The target was the bacterial nucleoid-associated protein SAMN00768000_1079.

Target sequence: MGFNANNMQKMMKQVQKMQQDMARVQEELQHEMVEVETGGVVKAVFNGHGEIQSITIQPEAVDPSDVEMLQDLILAAVREGQKKSQELASSRLNDVTKGMNLPNIPGLM

Starting antibody Fv, numbered sequentially along each chain: VH: QITLKESGPTLVKPTQTLTLTCTVSGFSLTDYRVHWIRQPPGKALEWLGVIASHGSYIYNAAFMSRLTITKDNSKNQVVLTMNNMDPVDTATYYCARSENPDYHFDYWGQGTLVTVSS VL: DIQMTQSPSSLSASVGDRVTITCKASQDIGWDLAWYQQKPGKAPKLLIYDADFLETGVPDRFSGSGYGTDFTFTISSLQPEDIATYFCQQDSRRPLTFGQGTKLEIK

A model of the two together, with the target as the first chain:
Amino acid sequence: MGFNANNMQKMMKQVQKMQQDMARVQEELQHEMVEVETGGVVKAVFNGHGEIQSITIQPEAVDPSDVEMLQDLILAAVREGQKKSQELASSRLNDVTKGMNLPNIPGLM
Amino acid sequence: QITLKESGPTLVKPTQTLTLTCTVSGFSLTDYRVHWIRQPPGKALEWLGVIASHGSYIYNAAFMSRLTITKDNSKNQVVLTMNNMDPVDTATYYCARSENPDYHFDYWGQGTLVTVSS
Amino acid sequence: DIQMTQSPSSLSASVGDRVTITCKASQDIGWDLAWYQQKPGKAPKLLIYDADFLETGVPDRFSGSGYGTDFTFTISSLQPEDIATYFCQQDSRRPLTFGQGTKLEIK
Repeated sequence: MGFNANNMQKMMKQVQKMQQDMARVQEELQHEMVEVETGGVVKAVFNGHGEIQSITIQPEAVDPSDVEMLQDLILAAVREGQKKSQELASSRLNDVTKGMNLPNIPGLM
Repeated sequence: QITLKESGPTLVKPTQTLTLTCTVSGFSLTDYRVHWIRQPPGKALEWLGVIASHGSYIYNAAFMSRLTITKDNSKNQVVLTMNNMDPVDTATYYCARSENPDYHFDYWGQGTLVTVSS
Repeated sequence: DIQMTQSPSSLSASVGDRVTITCKASQDIGWDLAWYQQKPGKAPKLLIYDADFLETGVPDRFSGSGYGTDFTFTISSLQPEDIATYFCQQDSRRPLTFGQGTKLEIK
């Protein structure tokens, strides 16, 4: 009785913990920041949900006679930031599932 | 074999900027998160923030206006910068690691006491 | 922020006694509680994580239990080397928060 009941109780805790960890990671990603910088002059910050939080442009990057260079630097920062944000989210979710030996219980996964 | 060690000034004047360095050994900063935590004399520990293995960060909202955590993976260093120090910031400062997805701290540095006074 | 209220703040006990310390969270934190031991002048040492899992290398006289808001830490038979301050920590939500600690002394 105790051995089989004890194993089931431990497995159910592991599943509940994994579900709690998944929910926690989703909430944390909103407040977890990645930073990117292009050309030494454009910096962007994204959260783990792919939302841009800030953009900072050094004054020396602003040249009215070369708007295309500024646009290119900004576009590069935004693209890299979105990519890093997606990688962050995927990595965090993978770490939660990879760290647990989940039972093969139909309908639970 | 796994160690973390805090270094930096032990005395800081009010309004000055504190910079502390955590030097790690026995593990890679690309594999683990490093946190900064402080303990004011006679009070509970306070979590300041974390820098993750990939360089992302989360700061405690109470400190985020004056707090920056950065790292250099090749130097095995995590740096805490805290602006506008005040005597209430007198505390022992620790760095500690955690592994994803957990936020409990399996290894801590020895701590460094920082006194903020005129 | 989740407030962690720890009780008692200090405790005197004899070698061999069963010691119990409690920690109460101001919100439901599920299993997300750790217990630490801190000796004077030393860094904290992790004893228990996820409420009741014993960290590797920690003696089995230490145990934890609880779920939700009410948690208990137990030393089944106090040893002289267990003199320390013990504190809980929640890792359910940011900011991470700690109890103020329980100072444990020999009677």

All structures and binding outcomes described here were computed, and none was measured.

In the first trial, incorporating VH H54G and VL D91G was predicted to boost affinity. VH His54 in CDR-H2 had only grazed target Ser91, while VL Asp91 in CDR-L3 gave up a salt bridge to target Arg24. Elsewhere, VH Ile58 gained packing against target Glu28 and His31, which may have compensated. Neither mutation could be credited alone, and the pair defined the new parent.

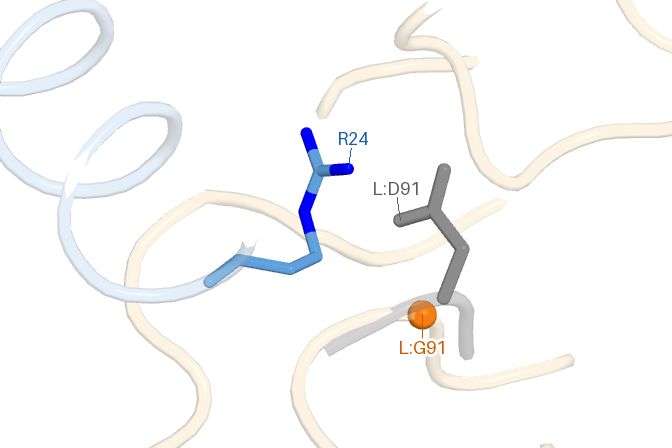
VL D91G beside target Arg24, with the old side chain gray, the new one orange and the target's residues blue. These views use one predicted model apiece and draw its polar contacts as dashes; the text counts only contacts that most of the models share.

After VH A52R, VH S56N and VL R94M, the modelled binder held on far more loosely than the parent. VH Arg52 formed salt bridges with target Glu28 and Glu32 but approached target Arg92, possibly incurring repulsion. VH Asn56 preserved the serine's contacts, while VL Met94 lost a hydrogen bond to target His31.

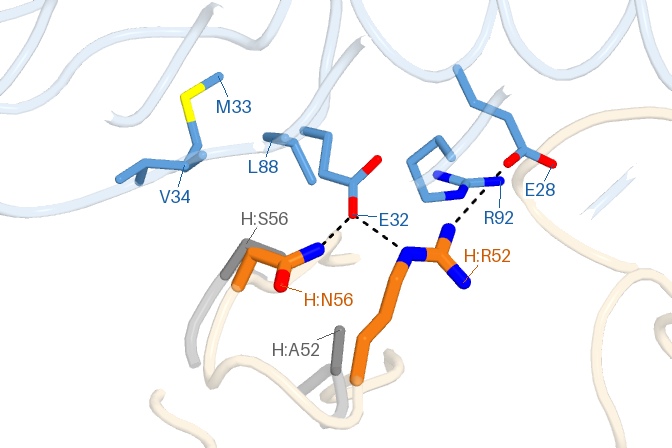
VH S56N and A52R near target Glu28, Glu32, Leu88 and Arg92.

Predicted affinity after VH S56F and VL W31E was sharply reduced. In the parent, VH Ser56 hydrogen-bonded to target Glu32, and VL Trp31 in CDR-L1 lay against target Lys13 and Lys17. The variant could not be placed reliably, leaving its contacts unknown.

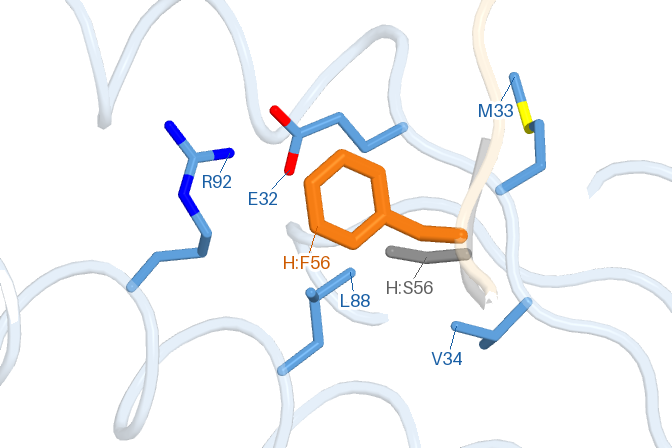
VH S56F near target Glu32 and Leu88.

The VH S56L and Y103V variant showed reduced binding in the model. VH Leu56 packed against target Glu32, Met33, Val34 and Leu88, and VH Val103 in CDR-H3 against target Arg24. The added packing may not have repaid the loss of the serine's hydrogen bond.

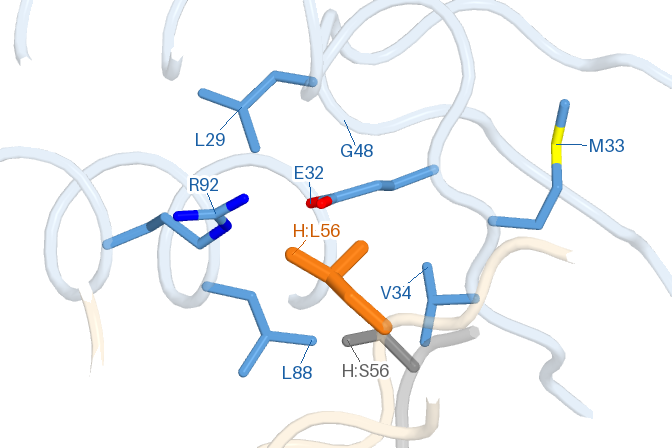
VH S56L among target Glu32, Met33, Val34 and Leu88.

Computed binding after VH I58Y and P101Y was worse than the parent's. VH Tyr58 kept the isoleucine's partners. VH Tyr101 retained a backbone hydrogen bond to target Arg24 but lost the proline's hydrophobic contact with target Val96. Either larger ring might have fitted poorly.

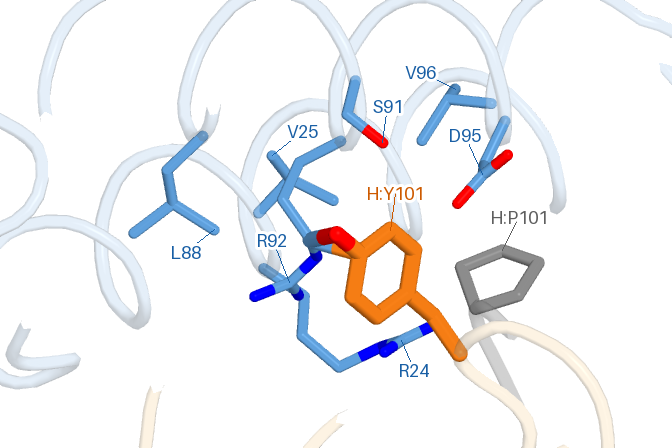
VH P101Y near target Arg24, Asp95 and Val96.

Incorporating VH S56F alone was predicted to reduce affinity greatly, and no dependable binding geometry emerged. This mutation thus sufficed for a loss like that of the third trial. Phenylalanine cannot replace the hydroxyl's bond to target Glu32, and it was probably too bulky for the site.

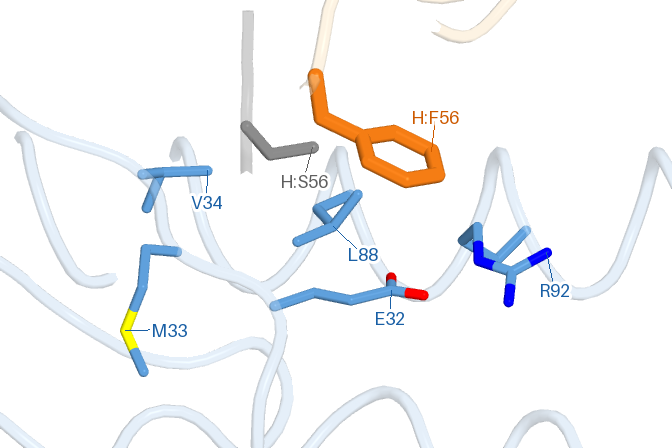
VH S56F beside target Glu32, Val34 and Leu88.

After VH P101S, VH D102N and VL S92G, the binder was expected to hold on about as tightly as the parent. VH Ser101 kept the backbone bond to target Arg24, which the other two positions only brushed before and after. The parent was retained.

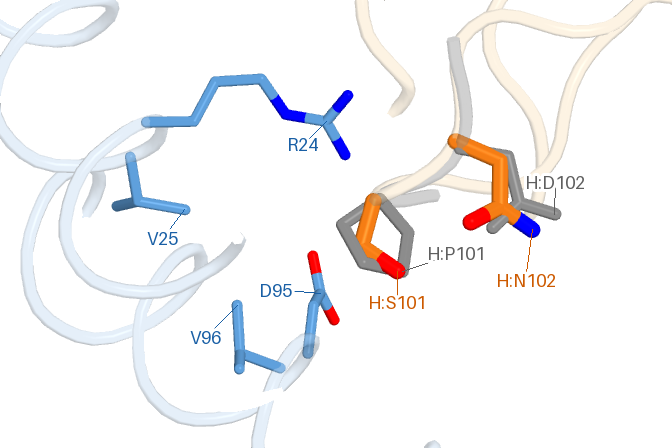
VH P101S and D102N near target Arg24 and Asp95.

Modelled affinity after VH Y57I and VL W31Y fell steeply. VH Tyr57 had rested on target Met33 while their backbones shared a hydrogen bond, tying CDR-H2 to a target strand. With no trustworthy structure for the variant, disruption there could not be separated from the loss of VL Trp31.

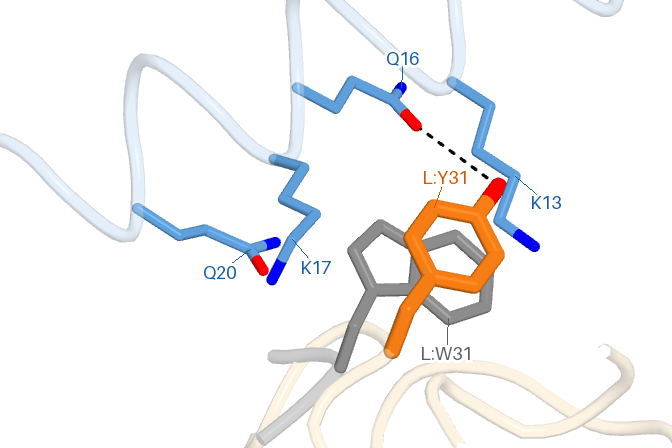
VL W31Y near target Lys13, Gln16, Lys17 and Gln20.

The VH P101E variant showed essentially unchanged predicted binding and was not kept. The glutamate gained a salt bridge to target Arg92 but sat near target Glu28 and Asp95, so attraction and repulsion plausibly cancelled.

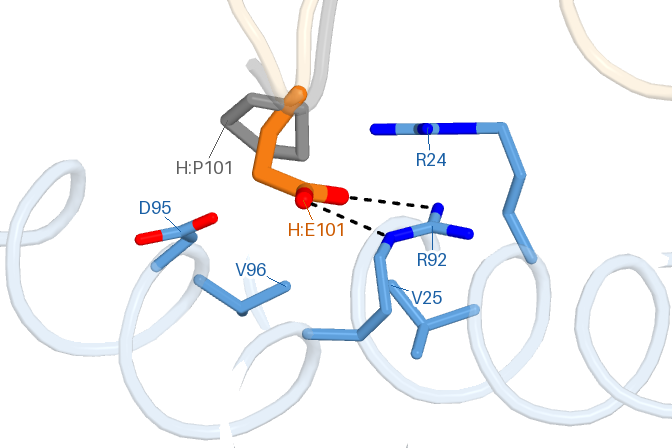
VH P101E near target Arg24, Arg92 and Asp95.

Computed binding after VL S92R was on par with that of the parent, which stayed in place. Where serine had scarcely reached the target, arginine hydrogen-bonded to the backbone of target Gln20. VL Trp31 lost its own bond to that residue, suggesting an even exchange.

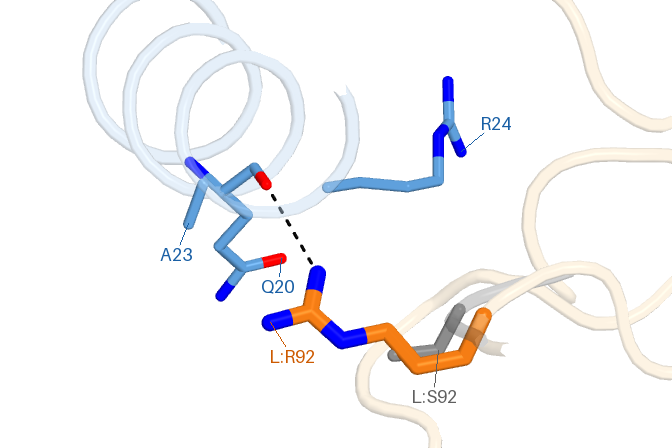
VL S92R near target Gln20 and Arg24.

Incorporating VH Y103F and VL D50Y lowered predicted affinity substantially. VH Phe103 gained packing against target Arg24. In CDR-L2, VL Tyr50 still lay against target Lys17 but could not reproduce the aspartate's salt bridge, a likely cause that was not tested alone.

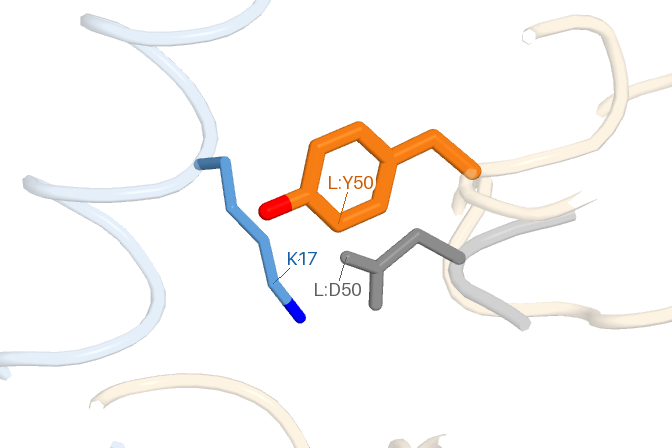
VL D50Y beside target Lys17.

After VH Y57R, the modelled binder held on much more loosely than the parent. The arginine found no lasting partner, and both the packing and the backbone bond with target Met33 vanished. The tyrosine ring had apparently helped position the main chain for that bond.

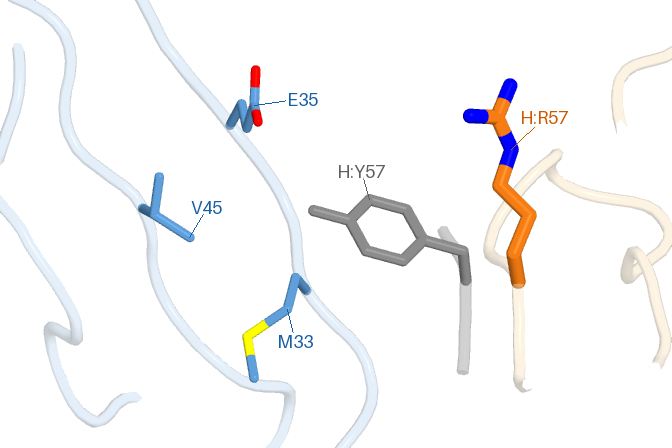
VH Y57R near target Met33, Glu35 and Val45.

Expected affinity after VH I58T was reduced. Isoleucine had packed against target Glu28, His31 and Glu32, whereas the smaller threonine merely skimmed the last two. Even charged residues offer carbon surfaces for packing, and threonine seemed too short to use them.

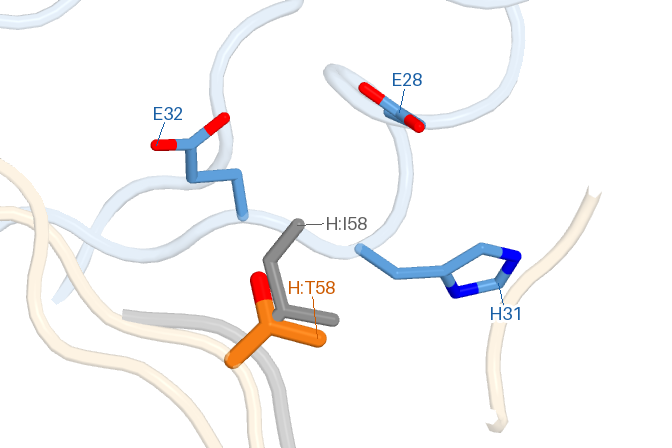
VH I58T near target Glu28, His31 and Glu32.

The VH P101S variant showed improved binding in the model and became the parent. Serine kept the backbone bond to target Arg24 but shed the proline's packing, while neighbouring VH Asn100 shifted from target Asp95 to Arg92. These contacts did not clearly explain the gain. In the seventh trial, the accompanying mutations had presumably offset it.

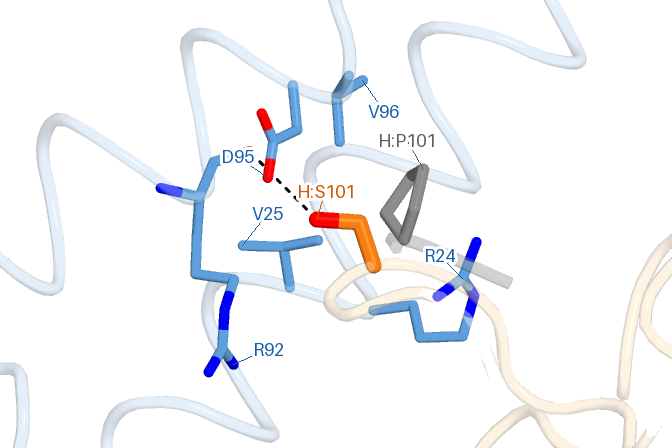
VH P101S near target Arg24, Arg92, Asp95 and Val96.

Predicted binding after VH S56K, VH Y57I and VL R93K was far worse than the new parent's, and the complex had no reliable arrangement. VL Arg93 had made little contact, whereas VH Ser56 had bonded to target Glu32, and VH Tyr57 to target Met33 and Glu35. The VH mutations were therefore the likelier causes.

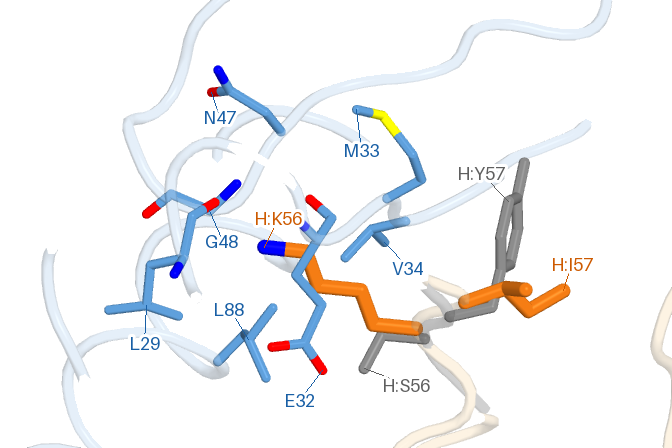
VH S56K and Y57I, laid onto the parent's pose, near target Glu32, Met33 and Leu88.

Incorporating VH A52E, VH Y57V and VL D52E cut computed affinity severely, again without a credible placement. VH Ala52 had been marginal to the interface, and VL Asp52 had formed a salt bridge with target Lys13. The result matched earlier replacements of VH Tyr57, although all three mutations could have contributed.

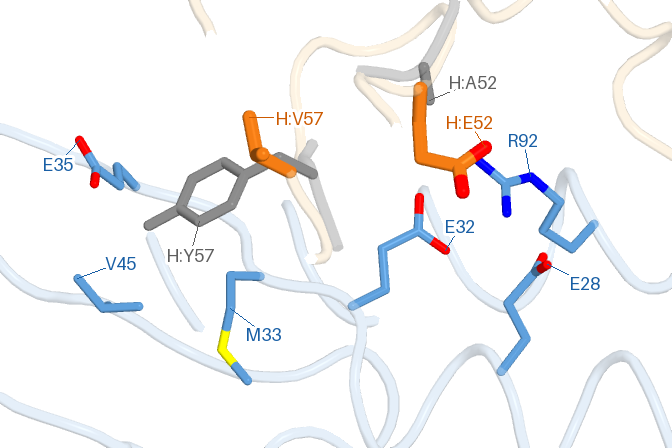
VH Y57V and A52E, laid onto the parent's pose, near target Glu32, Met33, Glu35 and Arg92.

After VH Y103N, VL F53D and VL R94V, the binder was predicted to hold on more tightly than the parent. VH Asn103 hydrogen-bonded to target Glu28 and VL Asp53 formed a salt bridge with target Lys13, each replacing an aromatic residue that had made little or no contact. VL Val94 traded a salt bridge with target Glu28 for packing against target His31. Better polar pairing may have explained the gain, and the three mutations were kept together.

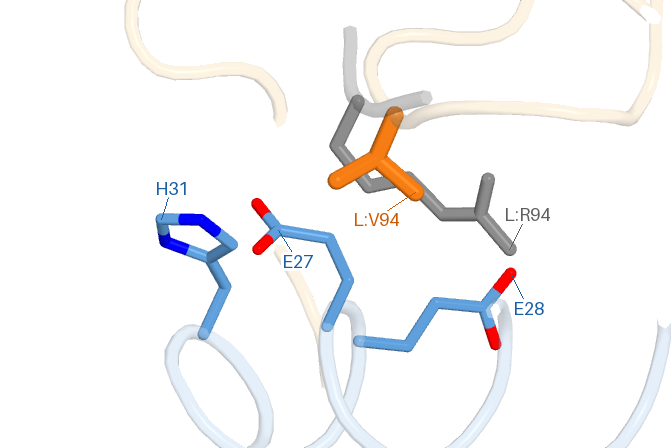
VL R94V near target Glu27, Glu28 and His31.

This variant was the best overall, with predicted binding far better than that of the starting design. It carried VH H54G, P101S and Y103N, and VL F53D, D91G and R94V.

Final sequence: VH: QITLKESGPTLVKPTQTLTLTCTVSGFSLTDYRVHWIRQPPGKALEWLGVIASGGSYIYNAAFMSRLTITKDNSKNQVVLTMNNMDPVDTATYYCARSENSDNHFDYWGQGTLVTVSS VL: DIQMTQSPSSLSASVGDRVTITCKASQDIGWDLAWYQQKPGKAPKLLIYDADDLETGVPDRFSGSGYGTDFTFTISSLQPEDIATYFCQQGSRVPLTFGQGTKLEIK

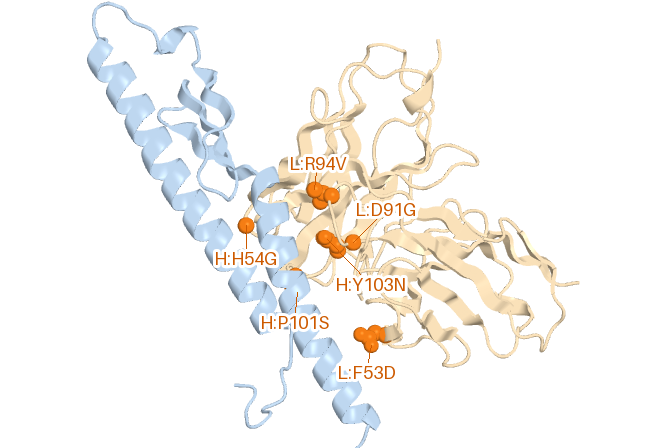
The final complex, with the target pale blue, the binder pale orange and side chains that differ from the start as orange spheres.

The predictions favored a CDR-H2 with a small hydrogen-bond donor, serine, at VH 56 facing target Glu32, tyrosine at VH 57 along target Met33 and Glu35, and isoleucine at VH 58 against target His31 and Glu32. In CDR-H3 they favored serine at VH 101, beside target Arg24 and Asp95. The preferred VL surface met target Lys13 and Lys17 with Trp31 and aspartates at positions 32, 50, 52 and 53. The last of these, like VH Asn103, VL Val94 and the two new glycines, was supported only in combination. The models argued against enlarging VH Ser56, replacing VH Tyr57 or shortening VH Ile58 and, less certainly, against placing a charge at VH 52 or removing the one at VL 50.